Scientist: The target is the Type II toxin-antitoxin system HicB family antitoxin from Dehalococcoidia bacterium.
Target sequence: MSEAIEAVVHFKVTVRSVEHEGYWTTKALETGIVTAGPTRDEAEARNGEAHILLVRRVKRLGLVALAEFMDAHRIDYEIGDPALANRSAEQLPLAA
Starting antibody Fv, heavy and light chains, each numbered sequentially from its first residue: VH: QVQLVQSGAEVKKPGASVKVSCKASGYTFTNYAISWVRQAPGQGLEWMGVILSSGNTIYAQKLQGRVTMTTDTSTSTAYMELRSLRSDDTAVYYCARSSPRYLYVWGQGTTVTVSS VL: DIQMTQSPSSLSASVGDRVTITCRASEDIYNFLSWYQQKPGKAPKLLIYAASSLHTGVPSRFSGSGSGTDFTLTISSLQPEDFATYYCQQAYGAFTFGQGTKLEIK

Structure prediction before any mutation:
């Protein structure tokens, strides 16, 4: 369960969203995860959710393992109370 | 052979800082994290924190704000600096090669004495 | 931080005895537990990782068991060289050690 480590992990991923006929796709640079939705907002929301679930699974491997995973993927993160309030237009700020 | 060799003993006054070095040999330095652990006289082991091969750190909550861990990859050396020293910082300070789960290959220890 | 409590704080035993040392975590740490041996004036030495996996070169009389919050280290037939202090360490959160168990041989 996501409760295995008490501290909340705040992180950001960089996304590119592309319109197709009738739907959108969103791809995260750091992880390569692609999601889709009928609107840009929905595709990006699904991308955020996919990353929250991924980070929750990695948290189950312990704090140091999580930190190594984030570093290997070049994901910006903070553990505990957040200073990551600001974002650029191409970043999704997330919490897990 | 994998080896961590630490700098020599230090004697400090309260309020000063100390910086301990830990030189690694016998393995690819950038593949492994380094943890720092201290042990006050007659007391148990206290984990101080870890510096990952990326240079990112996780510090023990008790020491947050007083400790800085760094590396120099060109010399395969890790450093731990503890500031605003108090007498209860008197301890043997160890570096250890850190996996995500355990500490393997320990340095010989560095005695730091803080006396008023 | 996850607190680790060892029991007993010290014990005396004879060569050949079976010795059991326990370690309790303040929250579920699954199998993220290691055991260390430390002799006076020396750095700690890894004995067991992942609760029950014996580190290379460690004698088979050492074994570990448990998961979740309750863990044990067992020495099946105590030898004179096993005089030492033993520590557990959790690796689920920021690492923390138990307070140690001093084993004296008589």
């Amino acid at each position: 369960m996501s409760e295995a480590i008490e501290a909340v992990v705040h992180f950001k991923v960089t996304v590119r969203s592309v319109e197709h006929e009738g739907y959108w796709t969103t791809k995260a640079l750091e992880t390569g995860i692609v999601t889709a939705g009928p609107t840009r907002d929905e595709a990006e929301a699904r991308n955020g959710e996919a990353h929250i679930l991924l980070v929750r699974r990695v948290k189950r491997l312990g704090l140091v393992a999580l930190a190594e995973f984030m570093d290997a993927h070049r994901i910006d993160y903070e553990i505990g109370d957040p200073a990551l309030a600001n974002r650029s237009a191409e970043q999704l700020p997330l919490a897990a | 052979q994998v080896q961590l060799v630490q700098s020599g003993a230090e004697v400090k006054k309260p309020g000063a800082s100390v910086k301990v070095s830990c030189k690694a040999s016998g393995y690819t330095f950038t593949n492994y994290a380094i943890s720092w652990v201290r042990q006050a006289p007659g007391q148990g082991l206290e984990w101080m924190g870890v510096i990952l091969s990326s240079g990112n750190t996780i510090y023990a909550q008790k020491l947050q704000g007083r400790v800085t861990m760094t590396t120099d990859t060109s010399t395969s050396t890790a450093y731990m600096e503890l500031r605003s020293l108090r007498s209860d910082d008197t301890a043997v300070y160890y570096c250890a090669r850190s996996s995500p789960r355990y500490l393997y290959v320990w340095g010989q220890g560095t005695t730091v004495t803080v006396s008023s | 931080d996850i607190q680790m409590t060892q029991s007993p704080s010290s014990l005396s035993a004879s060569v050949g005895d079976r010795v059991t040392i326990t370690c309790r975590a303040s929250e579920d740490i699954y199998n993220f537990l290691s055991w260390y041996q430390q002799k006076p004036g020396k750095a700690p030495k890894l004995l067991i990782y992942a609760a029950s996996s014996l580190h290379t070169g460690v004698p088979s009389r050492f074994s570990g068991s448990g998961s979740g919050t309750d863990f044990t280290l067992t020495i099946s037939s105590l030898q004179p060289e096993d005089f030492a202090t033993y520590y557990c360490q959790q690796a689920y959160g920021a690492f923390t050690f138990g307070q140690g168990t001093k084993l004296e041989i008589k």
Every structure and every binding outcome discussed here is a computer prediction; nothing comes from a laboratory measurement.
The first step makes one swap, light Gly93→His in CDR-L3. How does it fare?

Colleague: It ranks lower than the starting design, so the start remains the parent. Neither version is placed on the target with any confidence, so there are no trustworthy contacts to compare. One inference is that histidine puts a bulky ring where glycine has no side chain, which this loop may not accommodate.

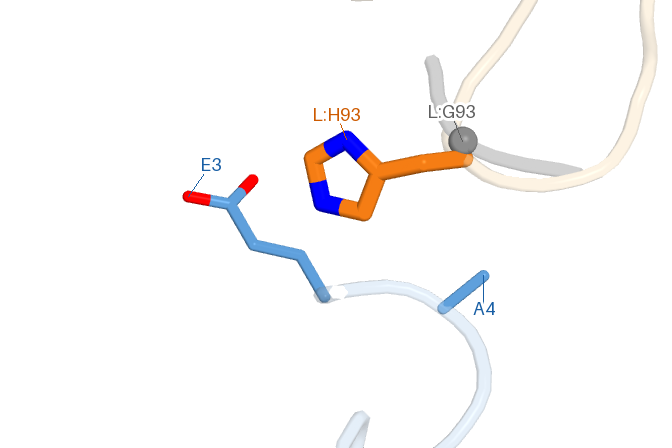
Close-up of light Gly93→His with the old binder laid onto the new pose: old side chain gray, new one orange, target residues Glu3 and Ala4 blue. The close-ups each come from a single predicted structure, whose polar contacts are dashed; the description keeps to bonds found in a majority of the models.

Scientist: The next step pairs two swaps on that same parent: heavy Ile58→Glu in CDR-H2 and light Gly93→Ala in CDR-L3. One trades a greasy side chain for a negative charge; the other adds just a methyl group. What happens?

Colleague: Predicted affinity decreases, and the parent stays. The binding position is uncertain before and after, so contacts can't tell us why. Glutamate is charged where isoleucine is hydrophobic, which may be the costlier change, but the two swaps arrive together and neither can be blamed alone.

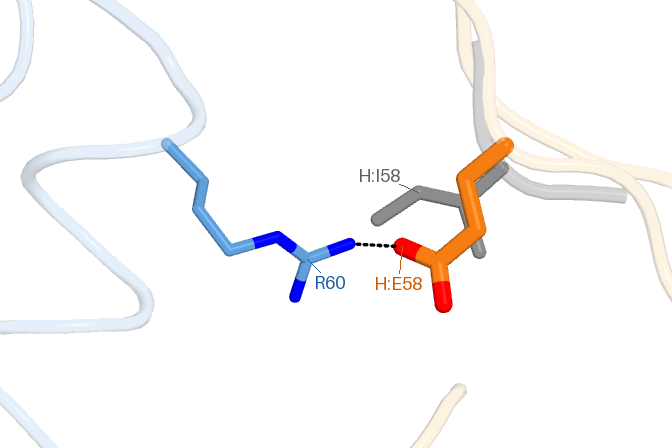
Close-up of heavy Ile58→Glu, with the old binder laid onto the new pose and target residue Arg60 drawn.

Scientist: Now position 58 changes differently. Heavy Ile58→Pro comes with heavy Ala33→Gly in CDR-H1, again on the starting design.

Colleague: This pair also ranks lower, and nothing is carried forward. There is still no dependable placement to read. Both swaps remove hydrophobic side-chain bulk, and proline also stiffens the backbone. Either could plausibly hurt, but the step doesn't separate them.

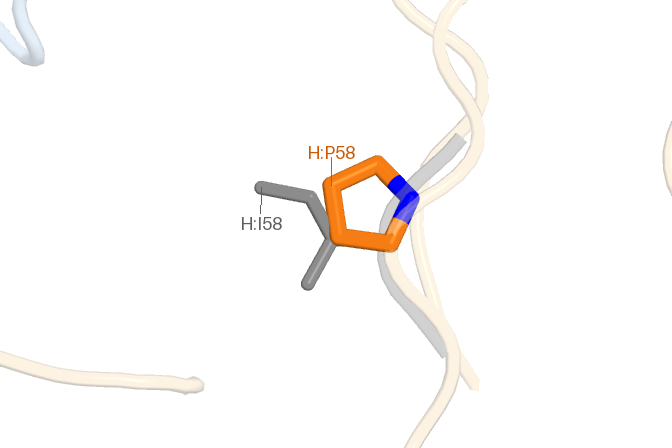
Close-up of heavy Ile58→Pro, with the old binder laid onto the new pose; no target residue is close enough to be drawn.

Scientist: What about going larger? This step combines heavy Val50→Tyr in CDR-H2 with light Ala94→Leu in CDR-L3.

Colleague: Predicted affinity decreases here too, so the parent is unchanged. Both side chains grow, and crowding is a reasonable guess. It is only a guess, because the model doesn't settle on a reliable position for either version.

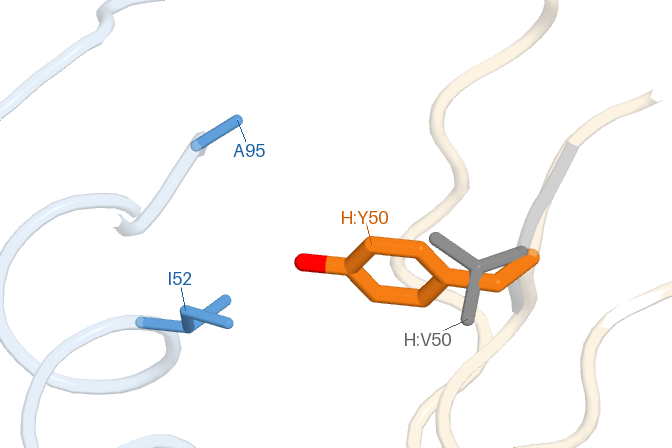
Close-up of heavy Val50→Tyr, with the old binder laid onto the new pose and target residues Ile52 and Ala95 drawn.

Scientist: Then a gentle one: heavy Ser53→Thr in CDR-H2, alone. The hydroxyl stays and a methyl group is added.

Colleague: It ranks level with the parent, and the swap isn't kept. Without a confident placement, no contact can be credited or faulted. The small chemical difference between serine and threonine is consistent with a flat result.

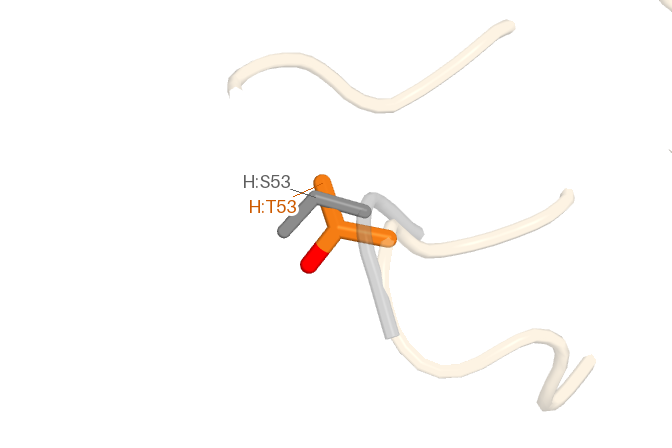
Close-up of heavy Ser53→Thr; no target residue is close enough to be drawn.

Scientist: Position 33 in CDR-H1 comes up again, this time by itself: heavy Ala33→Met. It exchanges a short side chain for a long, flexible, hydrophobic one.

Colleague: Predicted affinity increases by a large margin, and the design with heavy Met33 becomes the parent. Alanine had no trustworthy contact, whereas methionine is modelled against the target's Val64 and Glu68, both on a helix. The likely reason is reach: the longer side chain can cover hydrophobic surface that alanine leaves open.

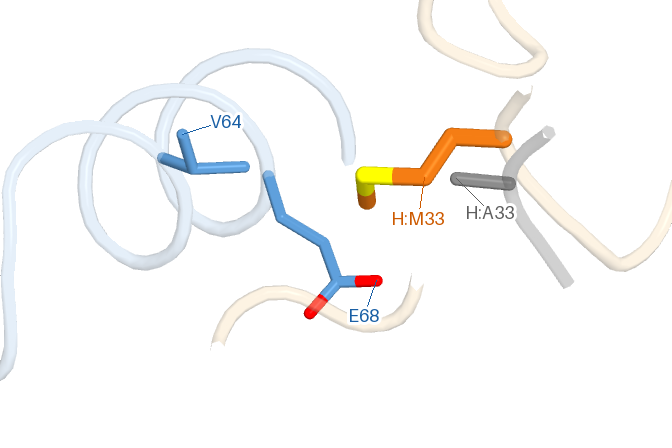
Close-up of heavy Ala33→Met, with target residues Val64 and Glu68 drawn.

Scientist: With Met33 in place, the next step is heavy Leu52→Phe in CDR-H2. In this parent, Leu52 sits against the target's Ala67 and Glu68. Does an aromatic ring do as well there?

Colleague: It ranks far lower, and Leu52 stays. The leucine contacts with Ala67 and Glu68 give way to a placement too uncertain to interpret. Phenylalanine is also hydrophobic, so greasiness alone isn't enough; its different size and shape probably suit this spot poorly.

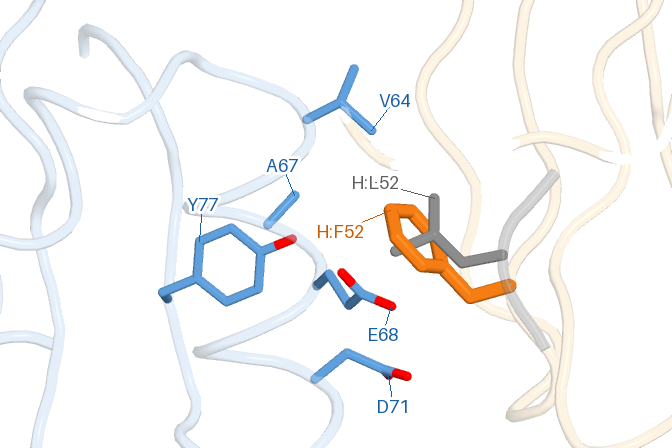
Close-up of heavy Leu52→Phe, with target residues Val64, Ala67, Glu68, Asp71 and Tyr77 drawn.

Scientist: On the light chain, Phe95 in CDR-L3 rests against the target's Val64. This step is light Phe95→Trp, one aromatic for a larger one.

Colleague: Predicted affinity decreases, and the Met33 design remains the parent. The contact with Val64 can no longer be assigned confidently. Why is unclear: tryptophan is aromatic and hydrophobic too, and the contacts don't explain the drop.

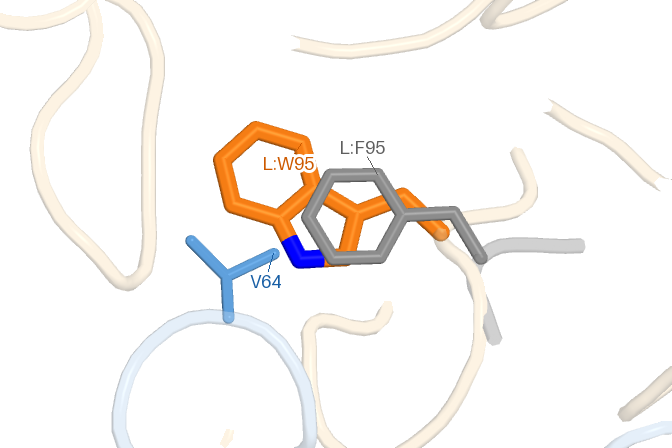
Close-up of light Phe95→Trp, with target residue Val64 drawn.

Scientist: The same light Phe95→Trp returns, now joined by heavy Ser53→Thr. In the parent, Ser53 has no steady contact with the target. Does the pair behave differently?

Colleague: It still ranks lower than the parent, so neither swap is kept. Yet the contacts at the two positions look respectable. Thr53 lies against the target's Glu68, with hydrogen bonds to it from both its backbone and its side chain, and Trp95 keeps the Val64 contact. Elsewhere, light Phe32 gains contact with Arg60, while heavy Pro100 leaves Val64 and the heavy Arg101 side chain loses its hydrogen bond to the backbone of Leu61. Those losses may outweigh the gains, though the list can't prove it.

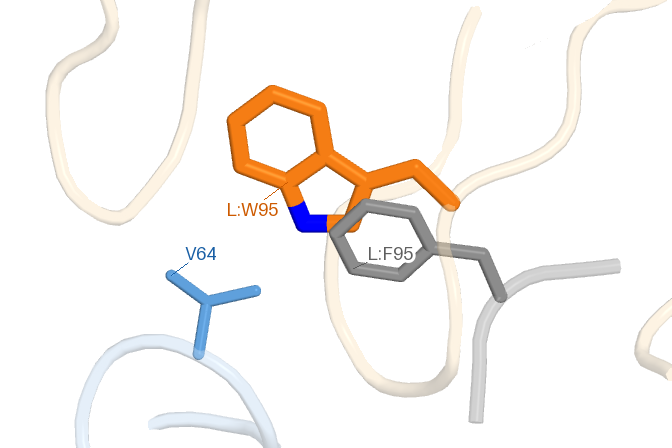
Close-up of light Phe95→Trp from the paired step, with target residue Val64 drawn.

Scientist: Heavy Ser53→Thr appears once more, this time with light Phe32→Asn in CDR-L1. Phe32 sits against the target's Leu61 in the parent, so this trades a large aromatic for a small polar side chain.

Colleague: Predicted affinity increases strongly, and both swaps enter the parent, alongside Met33. Thr53 again makes its backbone and side-chain hydrogen bonds to Glu68. Asn32 still touches Leu61, and its side chain adds a hydrogen bond to the backbone of Arg60. A polar side chain can make that bond; phenylalanine's cannot.

Scientist: So is asparagine responsible?

Colleague: That isn't established. Thr53 shows the same contacts in the previous step without a better rank, but Asn32 is never tested alone. Other contacts shift as well: heavy Val50 reaches Val64, and heavy Arg101 and light Tyr30 pack against Leu61 and Arg60. The Pro100 contact with Val64 and the Arg101 hydrogen bond are lost here too.

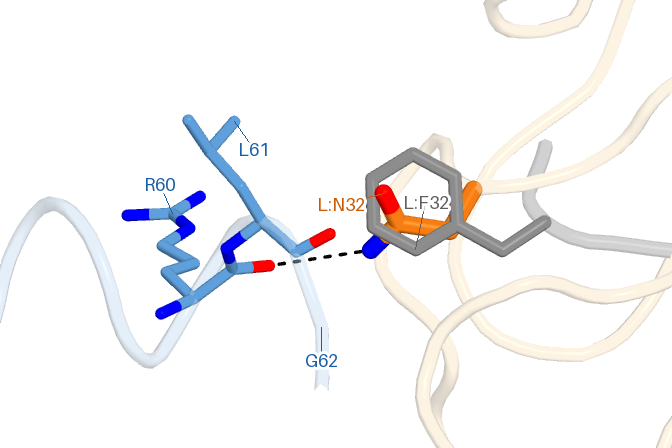
Close-up of light Phe32→Asn, with target residues Arg60, Leu61 and Gly62 drawn.

Scientist: From this new parent, two CDR-H2 swaps come together: heavy Leu52→Ile and heavy Ser54→Thr. Leu52 lies on the target's Ala67, and Ser54 hydrogen-bonds to Asp71. Both replacements are close relatives.

Colleague: The pair ranks lower, and the parent stands. Locally little seems lost: Ile52 keeps Ala67 and adds Asp71, while Thr54 keeps its hydrogen bond and packing with Asp71. The changes are nearby, where Thr53 loses its backbone hydrogen bond to Glu68, and across the interface, where light Tyr92 leaves Gly62. Both replacements branch next to the backbone, which may shift the loop slightly, but that is an inference about the pair.

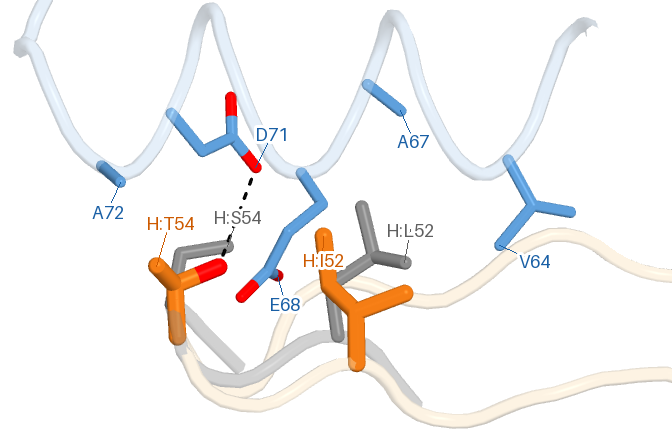
Close-up of heavy Leu52→Ile and heavy Ser54→Thr, with target residues Val64, Ala67, Glu68, Asp71 and Ala72 drawn.

Scientist: In CDR-L3, the next step joins light Ala91→Phe and light Tyr92→Ile. Ala91 only grazes Leu61, Gly62 and Leu63. Tyr92 covers Ile5, Arg60 and Gly62, and its backbone hydrogen-bonds to the backbone of Leu63.

Colleague: Predicted affinity decreases sharply, so neither swap is carried forward. Ile92 keeps Ile5 and the backbone hydrogen bond but gives up Arg60 and Gly62. Phe91, despite its size, makes no more than glancing contact. Heavy Ile58 and Arg101 also lose their packing on Leu63 and Leu61. Isoleucine is smaller than tyrosine and has no ring, which plausibly explains the lost coverage, although Phe91 may share the blame.

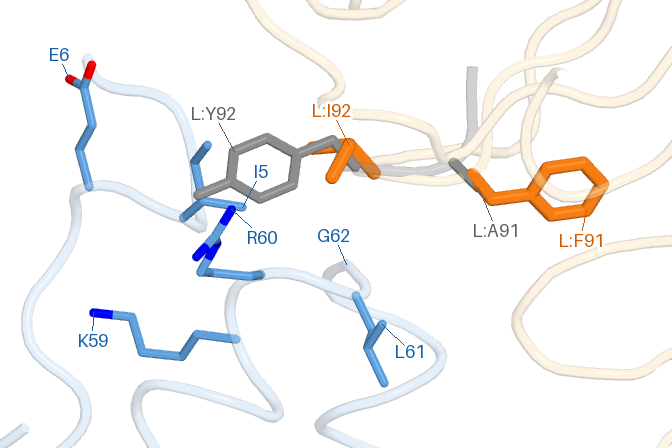
Close-up of light Tyr92→Ile and light Ala91→Phe, with target residues Ile5, Glu6, Lys59, Arg60, Leu61 and Gly62 drawn.

Scientist: Light Phe95→Trp is tried again, alone, but now the parent carries Thr53 and Asn32.

Colleague: This time it ranks about equal to the parent, which is kept. Both side chains pack against Val64. A preserved aromatic contact fits the level result, and the contrast with the earlier parent shows that a swap's effect can depend on its surroundings.

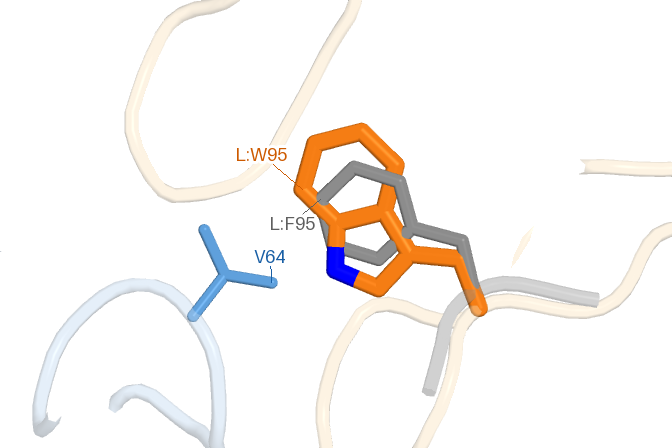
Close-up of light Phe95→Trp in the later parent, with target residue Val64 drawn.

Scientist: And light Phe95→Tyr, which keeps the ring but adds a hydroxyl?

Colleague: No real change in predicted affinity, and Phe95 stays. Tyrosine also holds the Val64 contact. The added hydroxyl gains no listed partner, so the ring is probably doing the work.

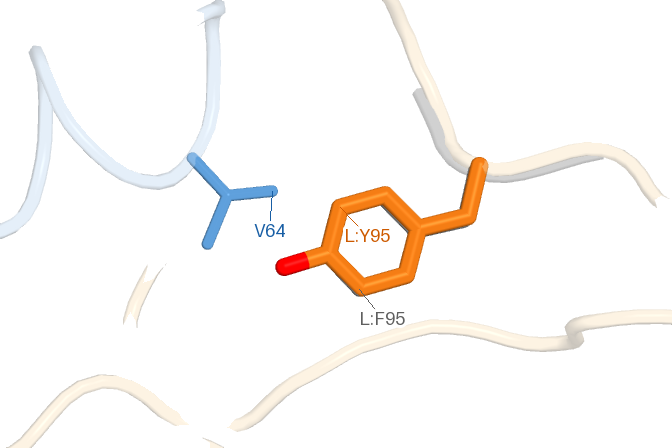
Close-up of light Phe95→Tyr, with target residue Val64 drawn.

Scientist: Now CDR-H3: heavy Pro100→Asp. Proline packs against the target's Ala65, and aspartate brings a negative charge.

Colleague: The two rank about the same, so Pro100 remains. Asp100 still packs against Ala65. This contact seems to tolerate a change in polarity, perhaps because it contributes little.

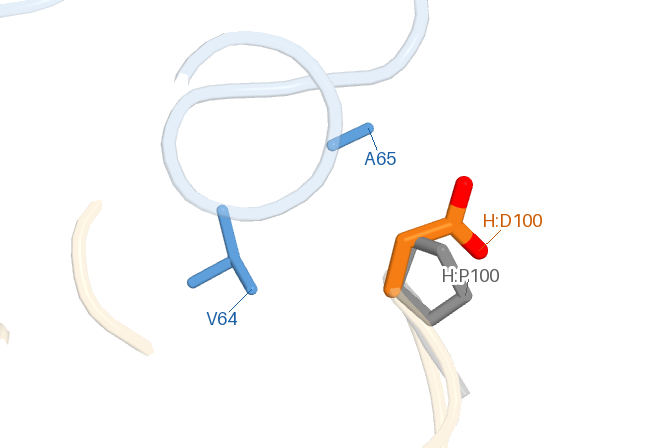
Close-up of heavy Pro100→Asp, with target residues Val64 and Ala65 drawn.

Scientist: Which design stands as the overall best?

Colleague: The one carrying heavy Met33, heavy Thr53 and light Asn32. It ranks far higher than the start, and its modelled interface is held with moderate confidence.
Final design, heavy and light chains: VH: QVQLVQSGAEVKKPGASVKVSCKASGYTFTNYMISWVRQAPGQGLEWMGVILTSGNTIYAQKLQGRVTMTTDTSTSTAYMELRSLRSDDTAVYYCARSSPRYLYVWGQGTTVTVSS VL: DIQMTQSPSSLSASVGDRVTITCRASEDIYNNLSWYQQKPGKAPKLLIYAASSLHTGVPSRFSGSGSGTDFTLTISSLQPEDFATYYCQQAYGAFTFGQGTKLEIK

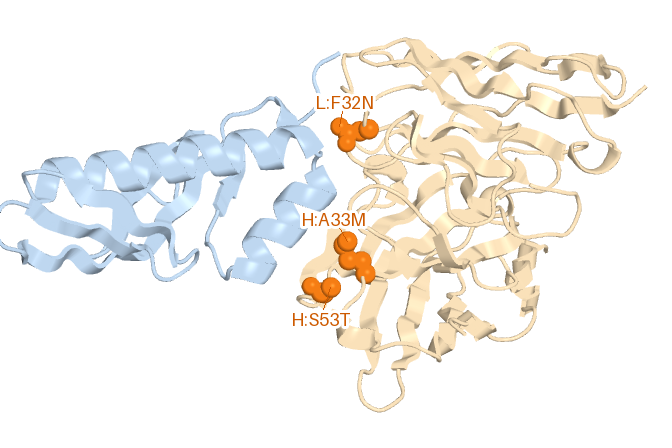
The whole final complex, target pale blue and binder pale orange, with the side chains that differ from the start as orange spheres.

Scientist: What, then, does this target want from a binder?

Colleague: The predictions favor a heavy chain that covers the helix from Leu63 to Asp71 with hydrophobic side chains and meets its acidic residues with hydrogen bonds. Position 33 wants something long and hydrophobic; methionine has the clearest support, because it was tested alone. Position 52 favors leucine: phenylalanine ranks far lower, and isoleucine ranks lower in a pair. Val50 and Ile58 supply more hydrophobic contact, though their replacements were tested only in pairs, before any reliable pose existed. Small polar residues suit 53, 54 and 56, where Thr53 bonds to Glu68, and Ser54 and Asn56 to Asp71.

On the light chain, position 32 appears to favor a small polar residue that can reach the Arg60 backbone, with the doubt that Asn32 arrived alongside Thr53. Tyr92 offers broad cover over Ile5, Arg60 and Gly62. Position 95 wants an aromatic ring, with phenylalanine the safest across both parents.

Scientist: And what should be avoided?

Colleague: Changing the shape at heavy 52, shrinking light Tyr92, and adding a side chain to light Gly93, though only the histidine there was tested alone. Negative charge near the target's acidic residues also deserves caution: light Asp1 sits close to Glu3, and light Glu27 close to Glu6. Like charges repel, but no step replaces either one, so that remains an open question.